Side-chain changes in a minibinder against a DUF3243 protein

The target was a DUF3243 domain-containing protein from Bacillota.

Target sequence: MLQFGQITTQIANWDNWKKFLGQAVEYANELGVPKERISALAQQAGDILASSVPTANPEQQTLKELWQVANEQEKQTLATLMTKLVSGR

Starting binder: SNAEFIKKLKEQGYSVEAIRVIAVIEIYALAEKLAEGDEEALEEIEEIVEEVKEEFPDEPEAGEKLLKFVRKLQ

All structures and binding outcomes here came from prediction, and none was measured.

The first candidate was S1->F, at the binder's N-terminus, where serine had no lasting contact with the target. Predicted affinity stayed about the same, and the starting design remained the current lead. F1 hydrogen-bonded to target Q3, but only backbone to backbone, so the ring apparently had little to offer.

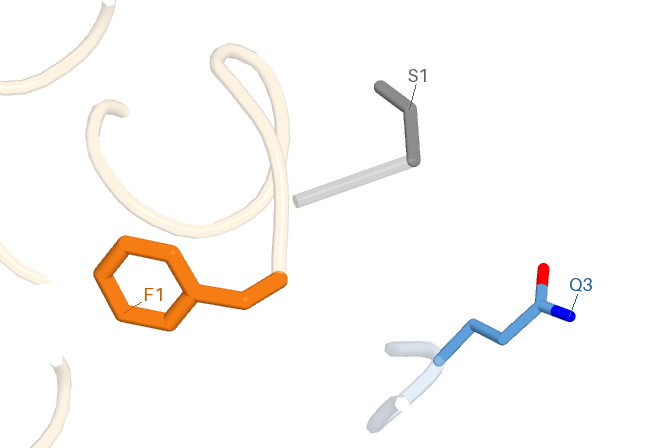
S1->F near target Q3, with the old binder overlaid on the new pose, the old side chain gray, the new one orange and the target blue. Only one of the repeated predictions is pictured each time, with dashes for its possible hydrogen bonds; the text counts only contacts that most of the models share.

R20->Q changed a helix 2 arginine that lay against target Y27 and L31. Predicted affinity rose sharply, and this became the current lead. Glutamine kept both contacts and added a hydrogen bond to Y27, while binder helix 1 picked up target L2 and Q3. A shorter, neutral amide probably suited the tyrosine and its nonpolar neighbor better than a long, charged side chain.

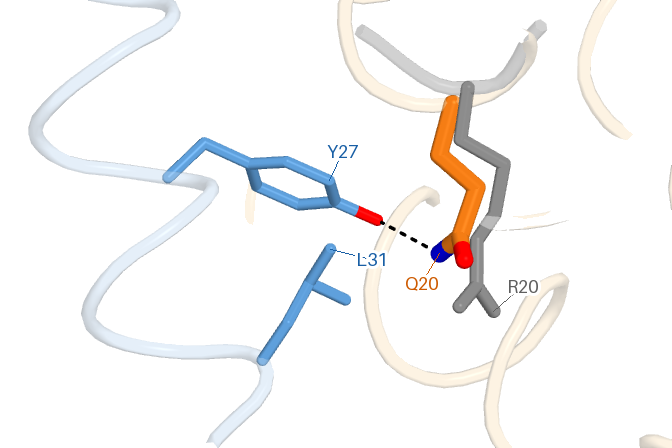
R20->Q with target Y27 and L31.

K8->N + I48->K altered binder helices 1 and 3, where K8 touched target L2 and the isoleucine touched target F4. The pair ranked worse and was dropped. N8 had no stable partner, K48 still reached F4, and binder E4 lost target L2. Either a looser hold on the target's N-terminus or a charge beside the phenylalanine could have been responsible.

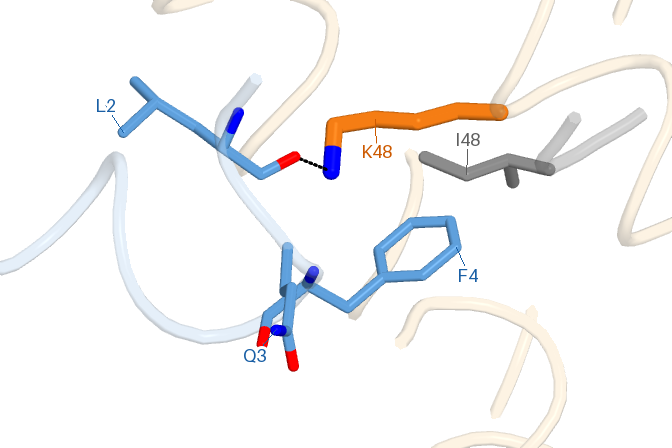
Binder I48->K with target L2, Q3 and F4.

In helix 4, K72->R replaced a lysine that formed a salt bridge with target E30. Computed binding was essentially unchanged, so lysine stayed. Arginine made the same bridge, suggesting that either positive group served equally well.

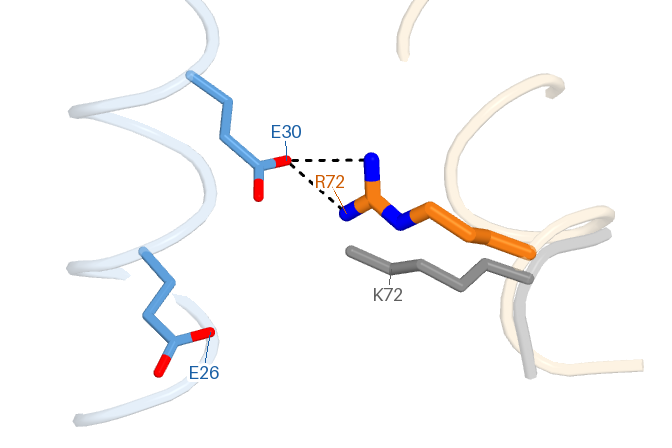
K72->R with target E26 and E30.

Y28->T removed a helix 2 ring that rested on target K19, F20 and Q23. It was predicted to strengthen binding and joined Q20 in the current lead. Threonine retained F20 and Q23, and nearby binder I25 gained target L21 and L49. The smaller residue may have let the helix settle closer to that hydrophobic surface.

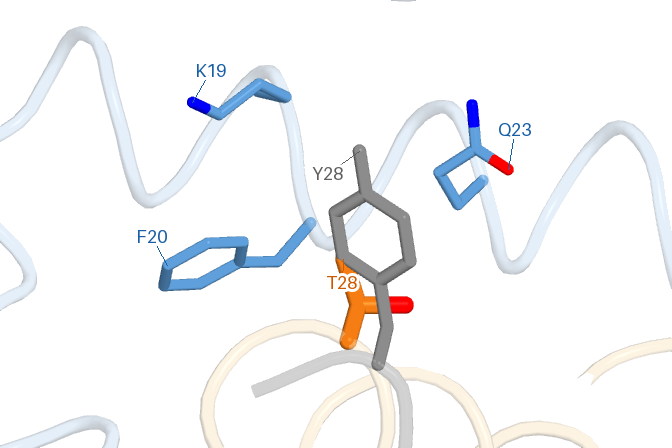
Y28->T with target K19, F20 and Q23.

Next came V21->L, at a helix 2 valine touching target A28 and L41. Computed binding went down, and valine was retained. Leucine reached target A24 as well, but binder E17 and E26 lost target V33 and G5, respectively. The extra bulk probably nudged the helix out of a close fit.

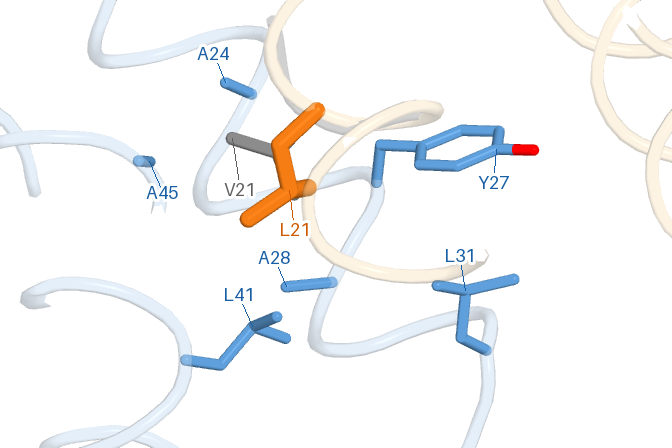
V21->L among target A24, Y27, A28, L31, L41 and A45.

Y14->L changed the loop before helix 2, where tyrosine leaned on target Q44 and I48. Predicted affinity fell steeply, and the change was discarded. Leucine held only I48, and neighboring binder S15 lost its hydrogen bonds to Q44. The tyrosine likely did double duty, covering the target helix while positioning the loop for those bonds.

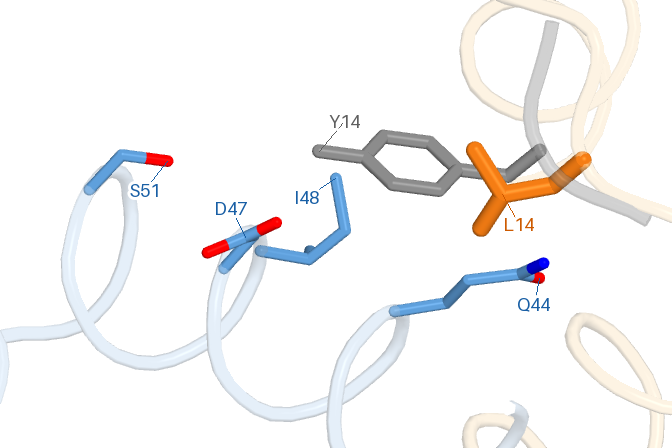
Y14->L with target Q44, D47, I48 and S51.

Y14->S + L66->F replaced that same tyrosine, on target Q44 and I48, along with a helix 4 leucine on target Y27. This candidate ranked far worse and was set aside. It could not be placed reliably on the target, so there were no new contacts to interpret. Losing the tyrosine was a plausible cause, though F66 may have contributed.

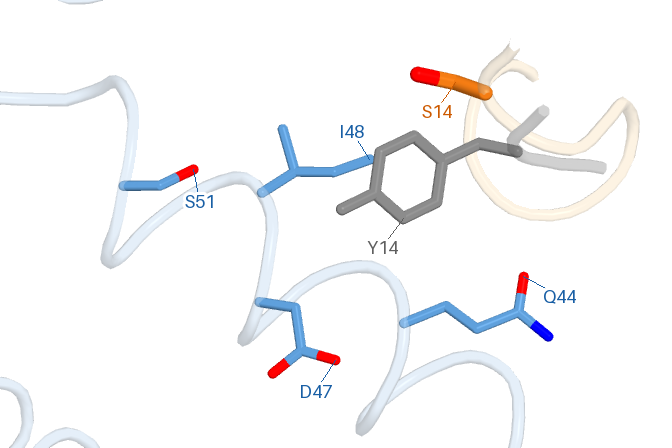
Y14->S with target Q44, D47, I48 and S51.

In L9->Y + Q20->L, the helix 1 leucine had touched target I48, and the glutamine had hydrogen-bonded to target Y27. Together they were expected to reduce affinity greatly, and neither was kept. Y9 held I48 and added hydrogen bonds to target S51 and S52, whereas L20 touched Y27 without bonding. Binder V21 and I25 also lost target A28 and L49, respectively. The missing amide or crowding by the new ring may have outweighed the added bonds.

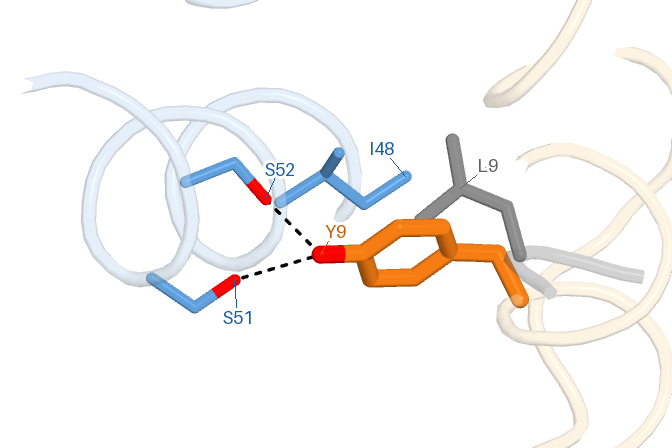
L9->Y with target I48, S51 and S52.

F5->R + E36->F changed a helix 1 phenylalanine lying on target F4 and S52, and a helix 2 glutamate with no regular target partner. Computed binding went up, and both entered the current lead. R5 hydrogen-bonded to the backbone of S52, while F36 and binder E32 met target I11. The polar anchor, the added hydrophobic cover or both could have helped, since neither change was tried alone.

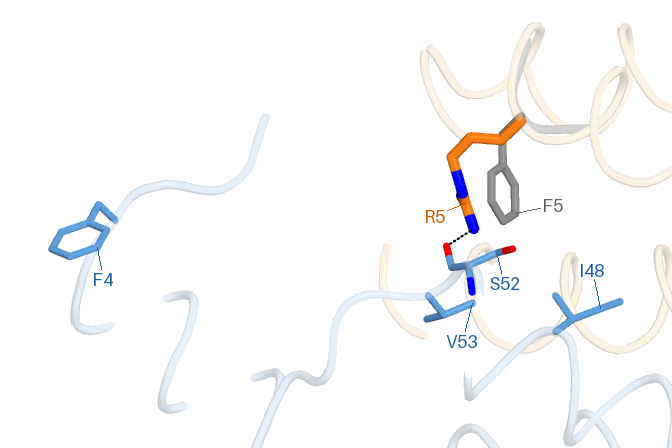
F5->R with target F4, I48, S52 and V53.

Q20->M + F69->I involved two neighbors of target Y27: the glutamine bonded to it, and a helix 4 ring touching both it and target Q23. The combination was predicted to weaken binding severely and was not adopted. M20 made no persistent contact, I69 kept only Y27, and binder L66 lost Y27. Thinner packing around that tyrosine was a likely cause, though this pair could not apportion the blame.

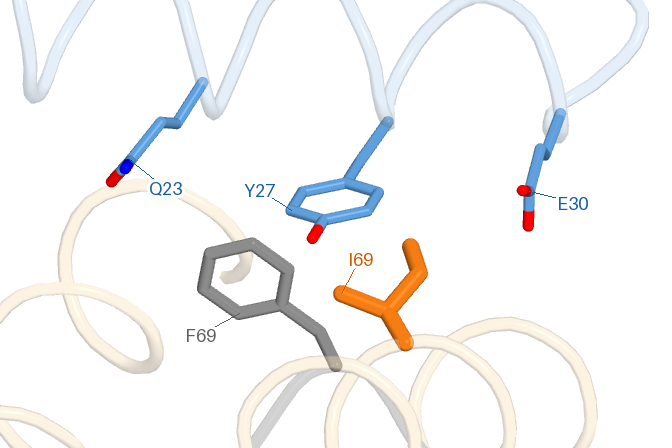
F69->I with target Q23, Y27 and E30.

Within helix 2, I25->V + K33->M changed an isoleucine nestled among target W17, L21, A24 and L49, and a lysine beside target I11. Predicted affinity held roughly level, leaving the current lead in place. V25 kept only L21, and M33 still touched I11. The contacts did not explain why the lost packing cost so little, although the changes might have offset each other.

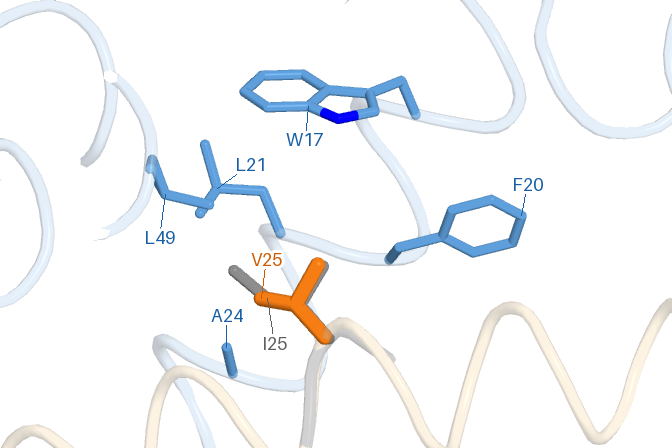
I25->V among target W17, F20, L21, A24 and L49.

F69->I was then tried alone, again removing the ring from target Q23 and Y27. Computed binding dropped a long way, so phenylalanine stayed. Isoleucine touched only Y27, and the more distant binder R5 and F36 lost their target partners. A salt bridge from binder K72 to target E30 appeared without rescuing the design. This change was thus damaging even with Q20 intact, probably because a compact, branched side chain could not span the surface the ring had covered.

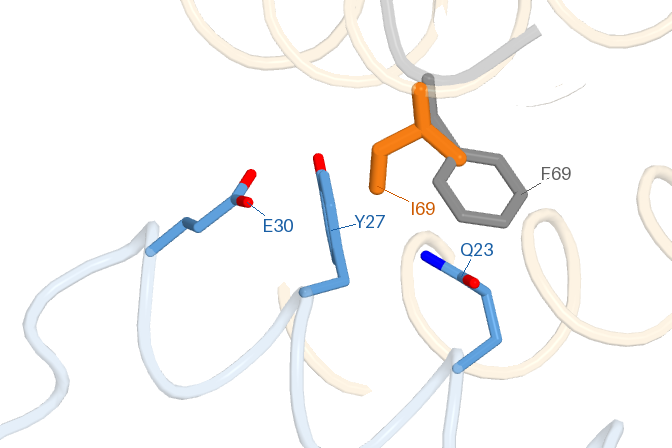
F69->I alone, with target Q23, Y27 and E30.

Y14->H + E32->D changed the loop tyrosine, now against target Q44, D47 and I48, and a helix 2 glutamate against target I11 and F20. The candidate ranked much worse and was abandoned. H14 kept only I48, and binder S15 lost its backbone hydrogen bond to Q44. D32 stayed on F20 but traded I11 for a salt bridge with target K19. The resemblance to Y14->L pointed to the loop, without clearing the aspartate.

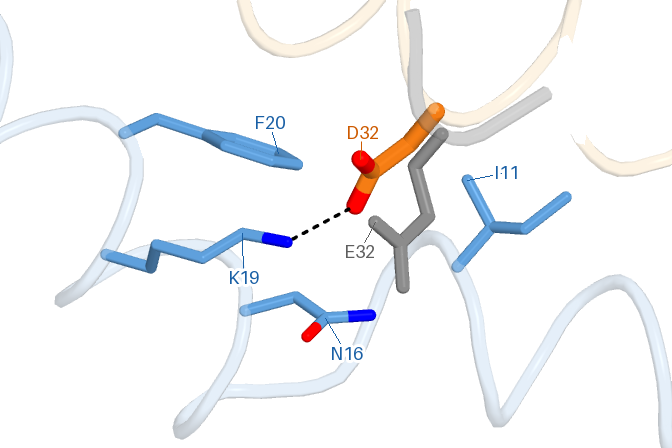
E32->D with target I11, N16, K19 and F20.

L66->Q put an amide in place of the helix 4 leucine bordering target Y27. Predicted affinity fell heavily, and leucine was kept. Glutamine still touched Y27, but the binder shifted, losing the hydrogen bonds from its Q20 to Y27 and from its R5 to target S52. A nonpolar residue here seemed to support the whole docking arrangement.

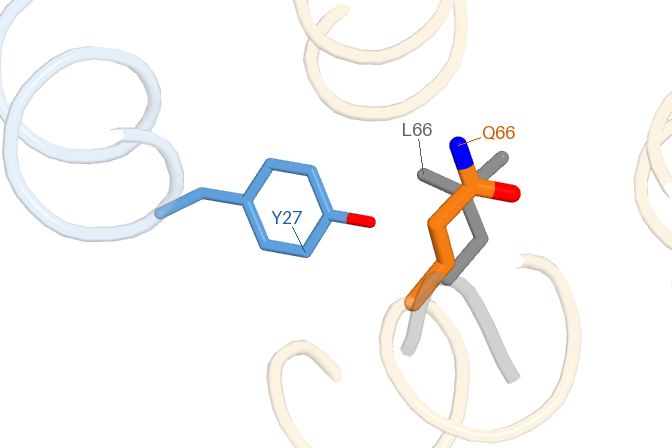
L66->Q with target Y27.

One position earlier, K65->M replaced a lysine that also lay along target Y27. It ranked about the same and was not carried forward. Methionine touched target E30 and L31 in addition to Y27, but these contacts were perhaps too peripheral to matter.

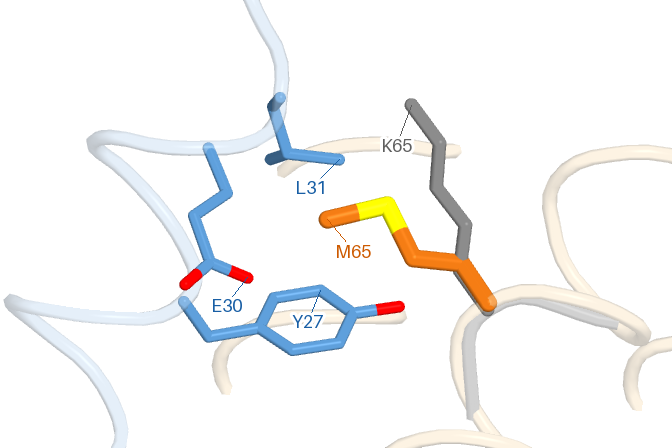
K65->M with target Y27, E30 and L31.

V21->S changed the helix 2 valine, which in the current lead only grazed target A24, A28, L31, L41 and A45. It was expected to reduce affinity drastically and was rejected. No dependable bound structure emerged, so contacts could not supply a reason. The surroundings were nonpolar, however, and serine would probably have left a gap and buried a hydroxyl. Since leucine had also lost ground, both size and hydrophobicity appeared to count.

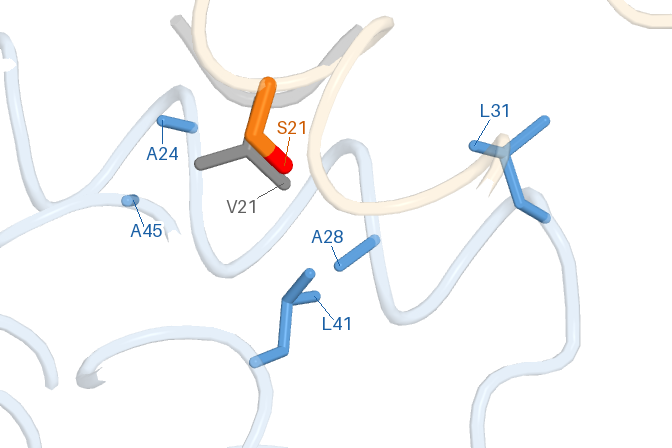
V21->S with target A24, A28, L31, L41 and A45.

The best design overall carried F5->R + R20->Q + Y28->T + E36->F. It ranked far better than the start, and its interface was predicted with confidence.

Final binder: SNAERIKKLKEQGYSVEAIQVIAVIEITALAEKLAFGDEEALEEIEEIVEEVKEEFPDEPEAGEKLLKFVRKLQ

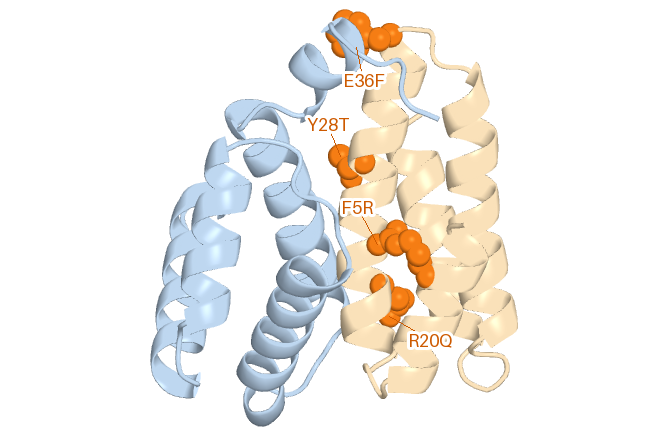
The final complex, with the target pale blue, the binder pale orange and side chains that differ from the start as orange spheres.

The predictions favored a binder that laid a closely fitting, mostly nonpolar face of helix 2 against the target. Binder I22, V24, I25 and A29 covered a surface that included target F20, L21, A24, I48 and L49. Modest size helped along this helix: valine outranked leucine and serine at binder position 21, and threonine outranked tyrosine at 28.

Around target Y27, the preferred binder residues were a hydrogen-bonding glutamine at 20, a nonpolar leucine at 66 and an aromatic ring at 69. Near target Q44 and I48, the predictions favored binder Y14, with S15 hydrogen-bonded to Q44. Binder R5 and F36, reaching target S52 and I11, were favored as a pair.

The changes to avoid, by these predictions, were replacing binder Y14 or F69, making position 21 or 66 polar, and enlarging 21. The substitutions at binder positions 1, 65 and 72 made little difference, and extra hydrogen bonds or salt bridges did not restore predicted affinity when the fit around target Y27 or Q44 was disturbed.